Shaping a minibinder against a GNAT family protein

The starting design is an 80-residue minibinder that lays its first strand along a strand of the target, a GNAT family protein, and rests a helix on the surface beside it.

Target sequence: MRVPLTDTTIKSVEDVAEMLEDEDYYFLICVKGEDGDPEPVGVVAFGWVSSPGERGNLMYWVAPEHQGNGYVTEGTELFLDYAFGECGFHKVDARVLVPNEPSWKALEKLGFEREGQRRDDAILDGEYVDAYSYGLLDEEWLDN

Starting binder: MELEITKLGERMEIEPIGEDYLSIKLPLPPDPVAVFDLVKSLIEEKLGVEIERTDIELSEDSVRGYLLLKPKDKDKEEEE

This is the structural model for those sequences.
């Protein structure tokens, strides 16, 4: 179906514009306004896919002023419905630094299972830290 | 309050300018610089294009970025 976007065939500004308009895996998380246009509060996306409809690496971000409102969790739920339900992905994985407890607790609340711990996987404030690997399978999401 | 998700490209107003510039307008996000860093990352990582310069213009309800794309034809013409 769709190949990785690292293809070198893109040659013009118009090609880039078209590819951006057609990107399937980057979404804005928006809060519906009472009488206005939806307000963007964050992003949820696949940063990498192994193959269309097979495995995707979850990324998300919510602006600091909107954190703590459940927007990551709810926005990611909507994204997972799309990824598993419409795109047919089998697995979603995520990597979270161990000190980032709010983030990996959010993944566990969403039903992700911890699959491992990678030693010295990143540097945070000049020190090596571990990262947890998490995964979620389509049947675990869709049959609920 | 209700959330929705929308494909990033559906909320962008994208306008090519000349041969090397891309103008992208989005509804004003809480952190426009962070959002344009994600857009830049998308272009560079997923589309295989380098961005040489980004200029951001803020309005009351939107943000517009002007992105200078690195010439791609030059790389194609200079192969072994």
């Amino acid at each position: 179906m769709r190949v990785p976007l690292t293809d070198t065939t893109i040659k013009s500004v118009e090609d880039v514009a078209e590819m951006l308009e057609d990107e399937d895996y980057y979404f804005l998380i928006c809060v519906k306004g009472e009488d206005g246009d939806p307000e963007p509060v964050g992003v949820v996306a696949f940063g990498w896919v192994s193959s269309p409809g097979e495995r995707g690496n979850l990324m998300y971000w919510v602006a600091p002023e909107h954190q703590g409102n459940g927007y990551v969790t709810e926005g990611t739920e909507l994204f997972l419905d799309y990824a598993f339900g419409e795109c047919g992905f089998h697995k979603v994985d995520a990597r979270v630094l161990v000190p980032n407890e709010p983030s990996w607790k959010a993944l566990e609340k969403l039903g992700f299972e911890r699959e491992g711990q990678r030693r010295d996987d990143a540097i945070l404030d000049g020190e090596y830290v571990d990262a947890y690997s998490y995964g979620l399978l389509d049947e675990e999401w869709l049959d609920n | 309050m209700e959330l929705e998700i929308t494909k990033l490209g559906e909320r962008m107003e994208i306008e090519p300018i000349g041969e090397d510039y891309l103008s992208i307008k989005l509804p004003l996000p809480p952190d426009p610089v962070a959002v344009f860093d994600l857009v830049k990352s998308l272009i560079e990582e997923k589309l295989g294009v380098e961005i040489e310069r980004t200029d951001i213009e803020l309005s009351e309800d939107s943000v517009r970025g002007y992105l200078l794309l690195k010439p791609k034809d030059k790389d194609k013409e200079e192969e072994e």

Binder residues E2, E4, T6 and L8 form backbone hydrogen bonds with target K32, C30, L28 and Y26, respectively. Binder I14, P16 and L22 lie against the target helix bearing V13 and A17, while the binder's first helix meets target V16, L20 and W61. All structures and binding outcomes here come from computation rather than experiment.

How does the binder change D73Q affect affinity for the target? It is predicted to leave it about the same. Position 73, in the binder's second helix, makes no lasting contact with the target as aspartate or glutamine, which probably explains why removing its charge matters little. The starting sequence remains the working design.

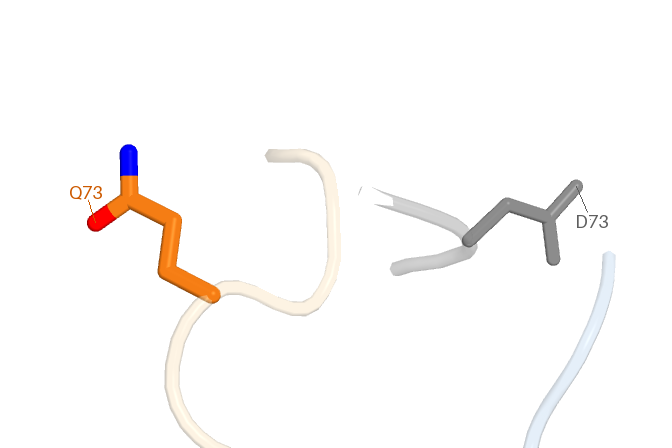
D73Q, with the old side chain gray and the new one orange; target residues, blue in other close-ups, are too distant to appear. Here and below, any dashes link polar atoms that lie close in one sampled model; the discussion ignores those that don't recur across predictions.

Tell me whether T6M with P30H affects binding. In the model, it doesn't appear to. Methionine keeps the first strand's backbone bond to target L28 and adds contact with target C30 and P38, while histidine, in a loop, loses proline's contacts with target A63 and E65. These effects may cancel, or both may be minor. Neither change is kept.

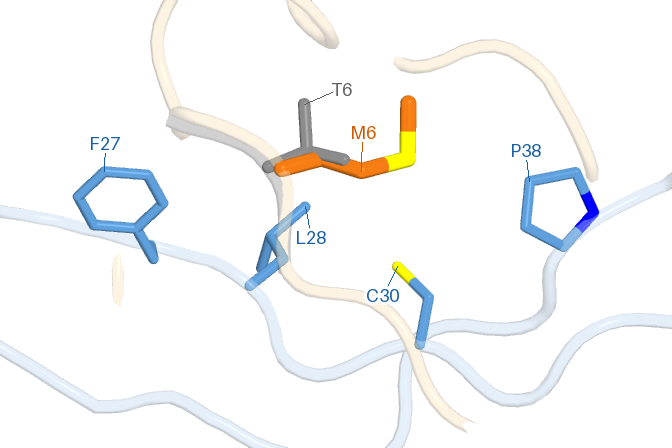
T6M beside target F27, L28, C30 and P38.

What is the predicted effect of P30K with K46Q on binding? Positive. The loop lysine touches target E65 but no longer A63. Glutamine, in the first helix, stays against target Y26 but loses a hydrogen bond to the backbone of target F46. A positive charge may suit the acidic surface near the loop, but the contacts do not clearly explain the gain, and neither change can be credited alone. Both enter the working design.

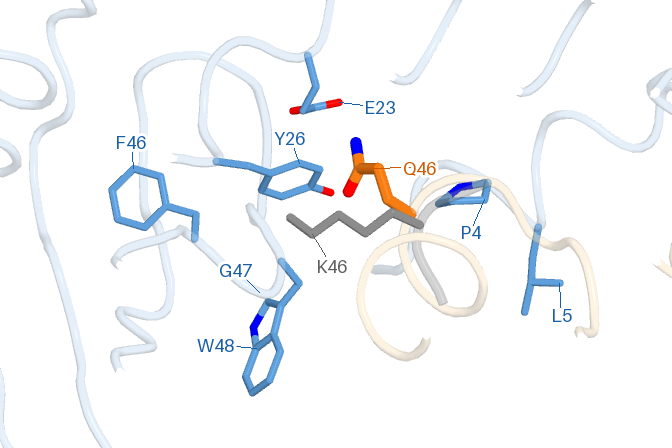
K46Q among target residues including Y26, F46 and G47.

Could you let me know whether E4Y with E45Y tends to improve or spoil binding? It is expected to spoil it. Binder Y4 keeps the backbone bond to target C30, and its packing moves there from target K32. On the binder helix, Y45 meets target M59 but gives up glutamate's salt bridge to target R2. The new aromatic contacts may not repay that lost charge pair. Both changes are dropped.

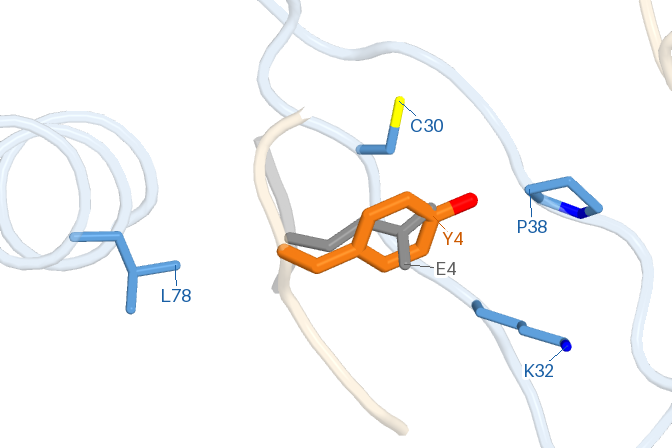
E4Y with target C30, K32, P38 and L78.

L47F: keep or toss? Keep; predicted binding improves greatly. In the working design, this helix leucine touches target V16 and M19. Phenylalanine holds both and reaches target L20 too, so its larger ring probably fills this hydrophobic patch better. Elsewhere, binder L8 shifts from target L28 to L20, and binder M12 settles against target L28.

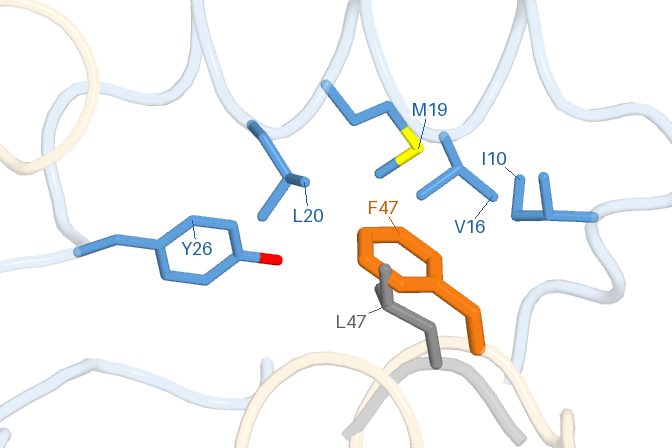
L47F with target I10, V16, M19, L20 and Y26.

How do M1V and K7V together change affinity? They lower it sharply, by the prediction. Binder position 1 touches target V31 either way. Valine at strand position 7 stays against target F27 but cannot form lysine's salt bridge with target D24. That loss is the likelier cause, though the pairing prevents certainty. The working design retains M1 and K7.

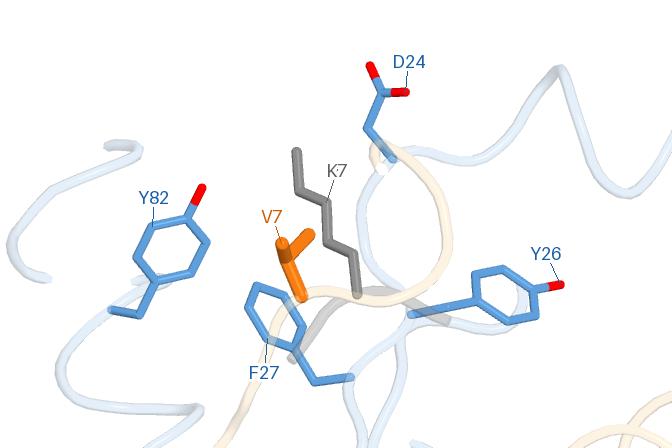
K7V near target D24, Y26, F27 and Y82.

Tell me whether I5L affects binding. It seems to: modelled binding weakens. This strand isoleucine sits among target F27, I29, L78 and F79. Leucine touches all of them and target V44 besides, so its own contacts do not explain the decline. Isoleucine branches next to the backbone, which generally suits strands and may matter here. I5 stays.

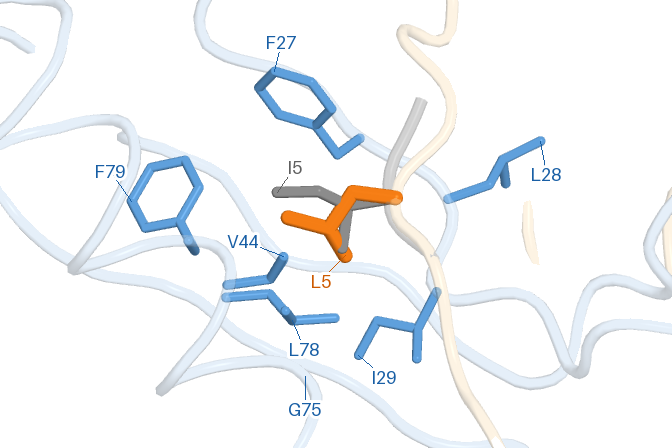
I5L amid target residues including F27, I29, V44, L78 and F79.

What is the computed effect of D20L on binding? Negative, and strongly so. Either residue, on the binder's third strand, only grazes target V13, leaving no direct explanation. Binder L8 leaves target L20 and binder K30 loses a backbone hydrogen bond to target E39, suggesting an indirect shift in fit. The change is discarded.

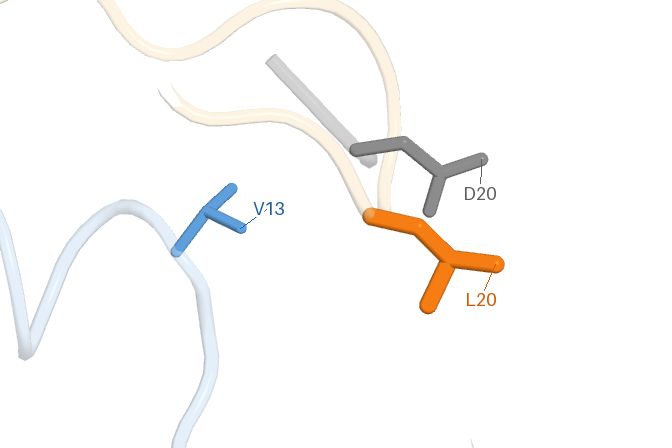
D20L beside target V13.

Would you say G18S with K30R tends to improve or spoil binding? The prediction is that it spoils it badly. Binder loop position 18 skims target V13 and E14 as glycine, and only V13 as serine. Arginine still rests on target E39 but lacks the backbone hydrogen bond seen with lysine. Losing that bond or glycine's flexibility could be responsible. Neither change carries forward.

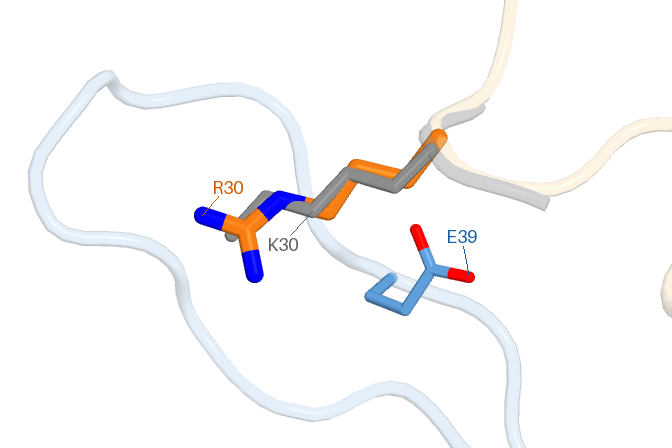
K30R next to target E39.

L8E with P16L: keep or toss? Toss; predicted binding is far worse, and the binder can no longer be placed reliably on the target. Beforehand, binder L8 lies against target L20 and Y26, and binder P16 against target V13, E14 and A17. Burying a charge at position 8 would plausibly be costly, as might losing proline's rigidity, but there are no trustworthy new contacts to check.

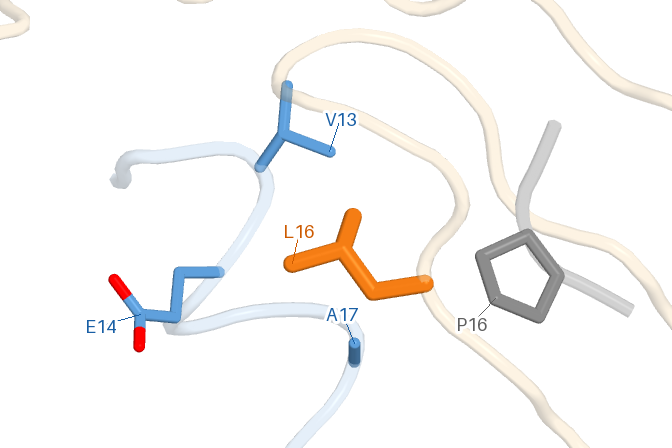
P16L with target V13, E14 and A17.

How does E4P change affinity? It is predicted to lower it greatly. Proline retains a backbone bond with target C30 but trades contacts with target K32 and P38 for L78. Nearby, binder E2 loses both its backbone bond and its salt bridge to target K32. Proline has a constrained backbone and no amide hydrogen, so it probably frays this end of the strand pairing. E4 stays.

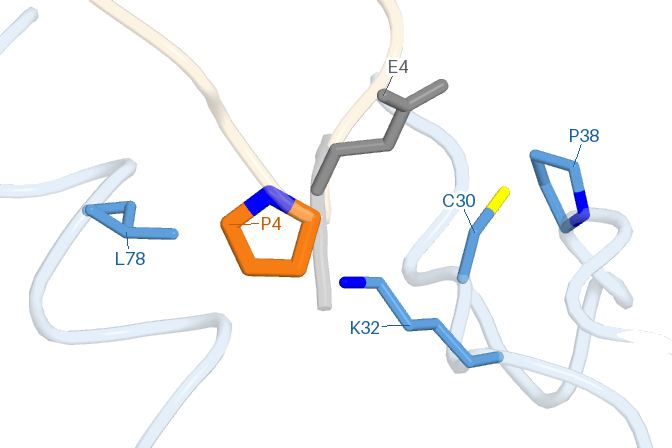
E4P alongside target C30, K32, P38 and L78.

Tell me whether E13M with L42M affects binding. It seems to: computed binding weakens greatly. Position 13, on the binder's second strand, has no persistent target contact before or after. On the helix, M42 touches target V43 in place of leucine's partners, target Y26 and W61. Leaving those aromatic rings may hurt, although an indirect effect of E13M cannot be excluded. The pair is set aside.

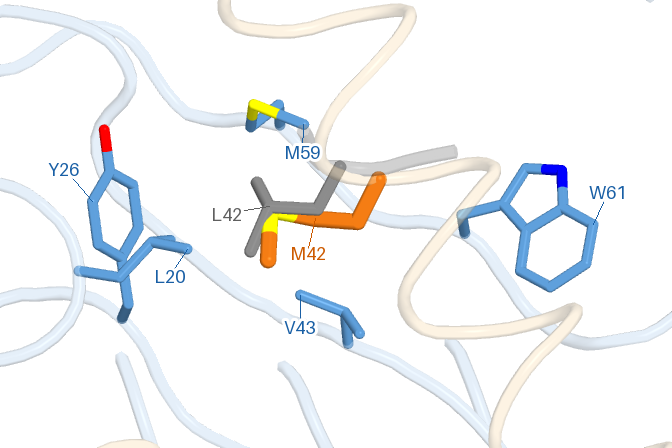
L42M with target L20, Y26, V43, M59 and W61.

What does I14N do to predicted binding, in brief? Its effect is strongly negative. Isoleucine on the binder's second strand spans target A17, L20 and E21, whereas asparagine reaches only A17. A polar amide probably covers this largely nonpolar helix face poorly. The working design keeps I14.

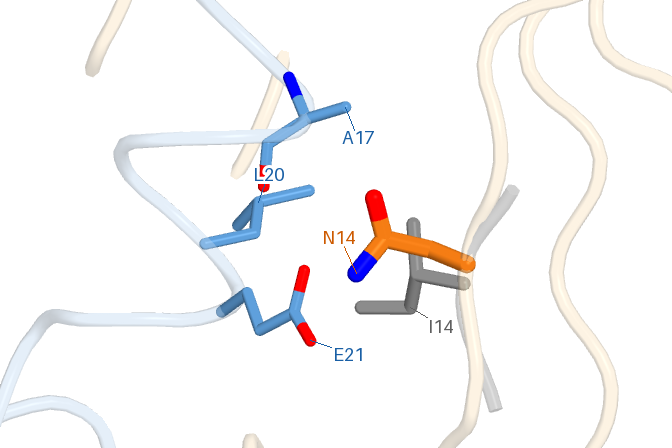
I14N facing target A17, L20 and E21.

Could you tell me whether L8F with L42M tends to improve or spoil binding? It is expected to improve it. In the loop after the first strand, phenylalanine keeps leucine's backbone bond to target Y26 and its contacts with target L20 and Y26, while adding F27, L28 and V43. This time M42 holds target Y26 and W61 and gains L20. The ring may fill spare hydrophobic space and help seat the methionine, though neither change is tested alone. Both join the working design.

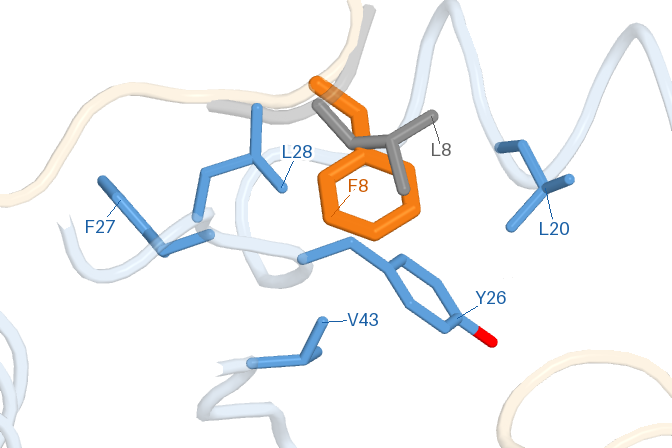
L8F among target L20, Y26, F27, L28 and V43.

L3I: keep or toss, for binding? Either; predicted binding is essentially unaffected. Both isomers reach from the first strand to target V31, Y71 and E74, suggesting that this site tolerates either branching pattern. The working design stays with L3.

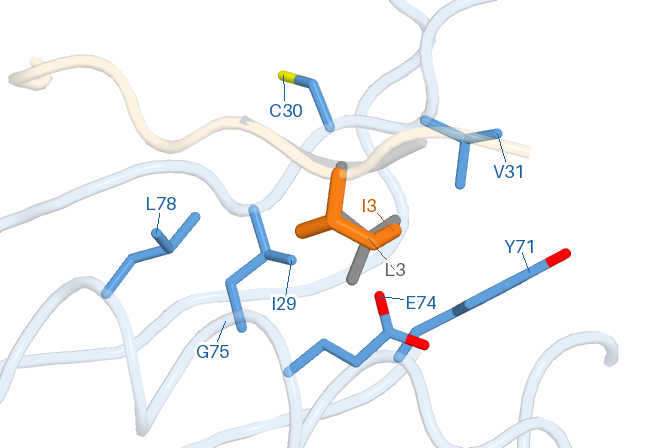
L3I with nearby target residues including V31, Y71 and E74.

How do K7E and S41M together change affinity? They are predicted to lower it steeply. Glutamate keeps contact with target F27 but loses target Y82 and the salt bridge to target D24, and binder E10 now lies near that same aspartate. On the helix, M41 rests against target W61, which serine only brushes. The lost attraction and added repulsion probably outweigh this packing. Both changes are dropped.

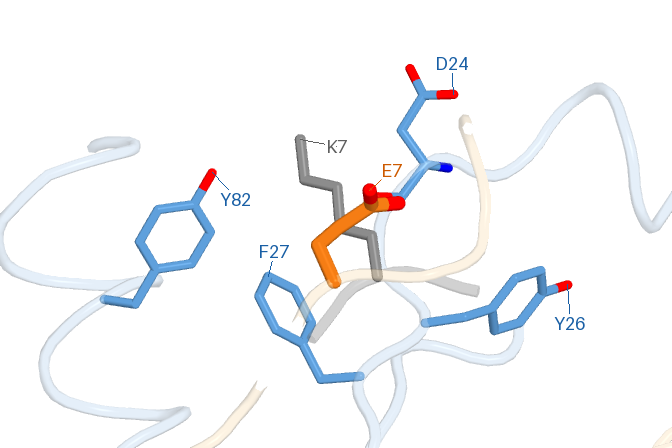
K7E near target D24, Y26, F27 and Y82.

Tell me whether L3I with I14V affects binding. It seems to: modelled binding becomes much weaker. Binder I3 again preserves leucine's contacts, and since L3I alone is neutral, I14V is the likely cause. Valine still touches target A17, L20 and E21 but loses a backbone hydrogen bond to E21. Together with I14N, this suggests that the position needs isoleucine's size as well as its nonpolar character. Neither change is adopted.

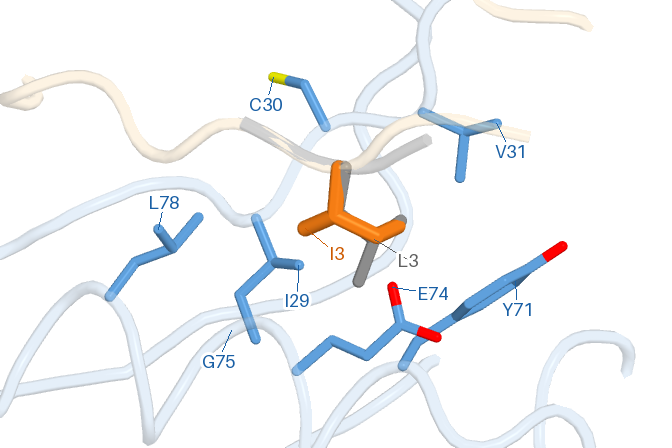
L3I, made together with I14V, beside target residues including V31, Y71 and E74.

The best design overall carries L8F, P30K, L42M, K46Q and L47F. It is predicted to bind far better than the start, with a confidently modelled interface.

Final binder: MELEITKFGERMEIEPIGEDYLSIKLPLPKDPVAVFDLVKSMIEEQFGVEIERTDIELSEDSVRGYLLLKPKDKDKEEEE

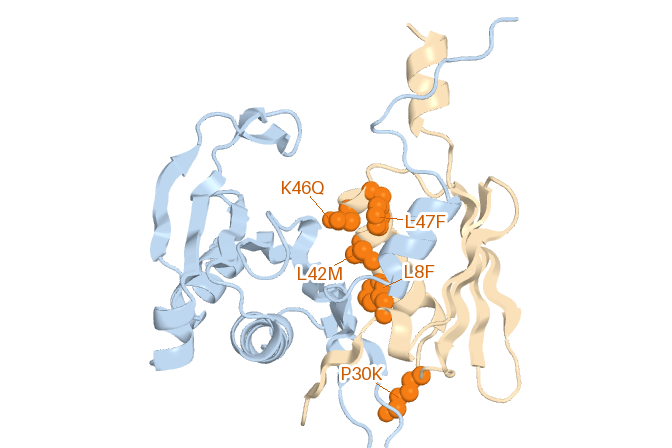
The final complex, with the target pale blue, the binder pale orange and the changed side chains as orange spheres.

The predictions favor a binder whose first strand pairs with the target backbone from Y26 to K32. Along that strand, they prefer binder I5 in the hydrophobic patch around target F27 and L78, and a positive K7 beside target D24, while position 3 accepts leucine or isoleucine.

They also favor generous nonpolar side chains around target L20: phenylalanine at binder position 47, the clearest single gain, isoleucine at 14, and F8 together with M42. Binder K30 and Q46, supported only as a pair, supply hydrogen bonds near target E39 and Y26.

The predictions argue against proline in the paired strand and a smaller or polar residue at binder position 14. Less certainly, since these changes come in pairs, they disfavor removing the positive charge at 7 or placing an acid at 8. They also disfavor leucine at binder position 20, a reminder that a residue with little target contact is not always free to change.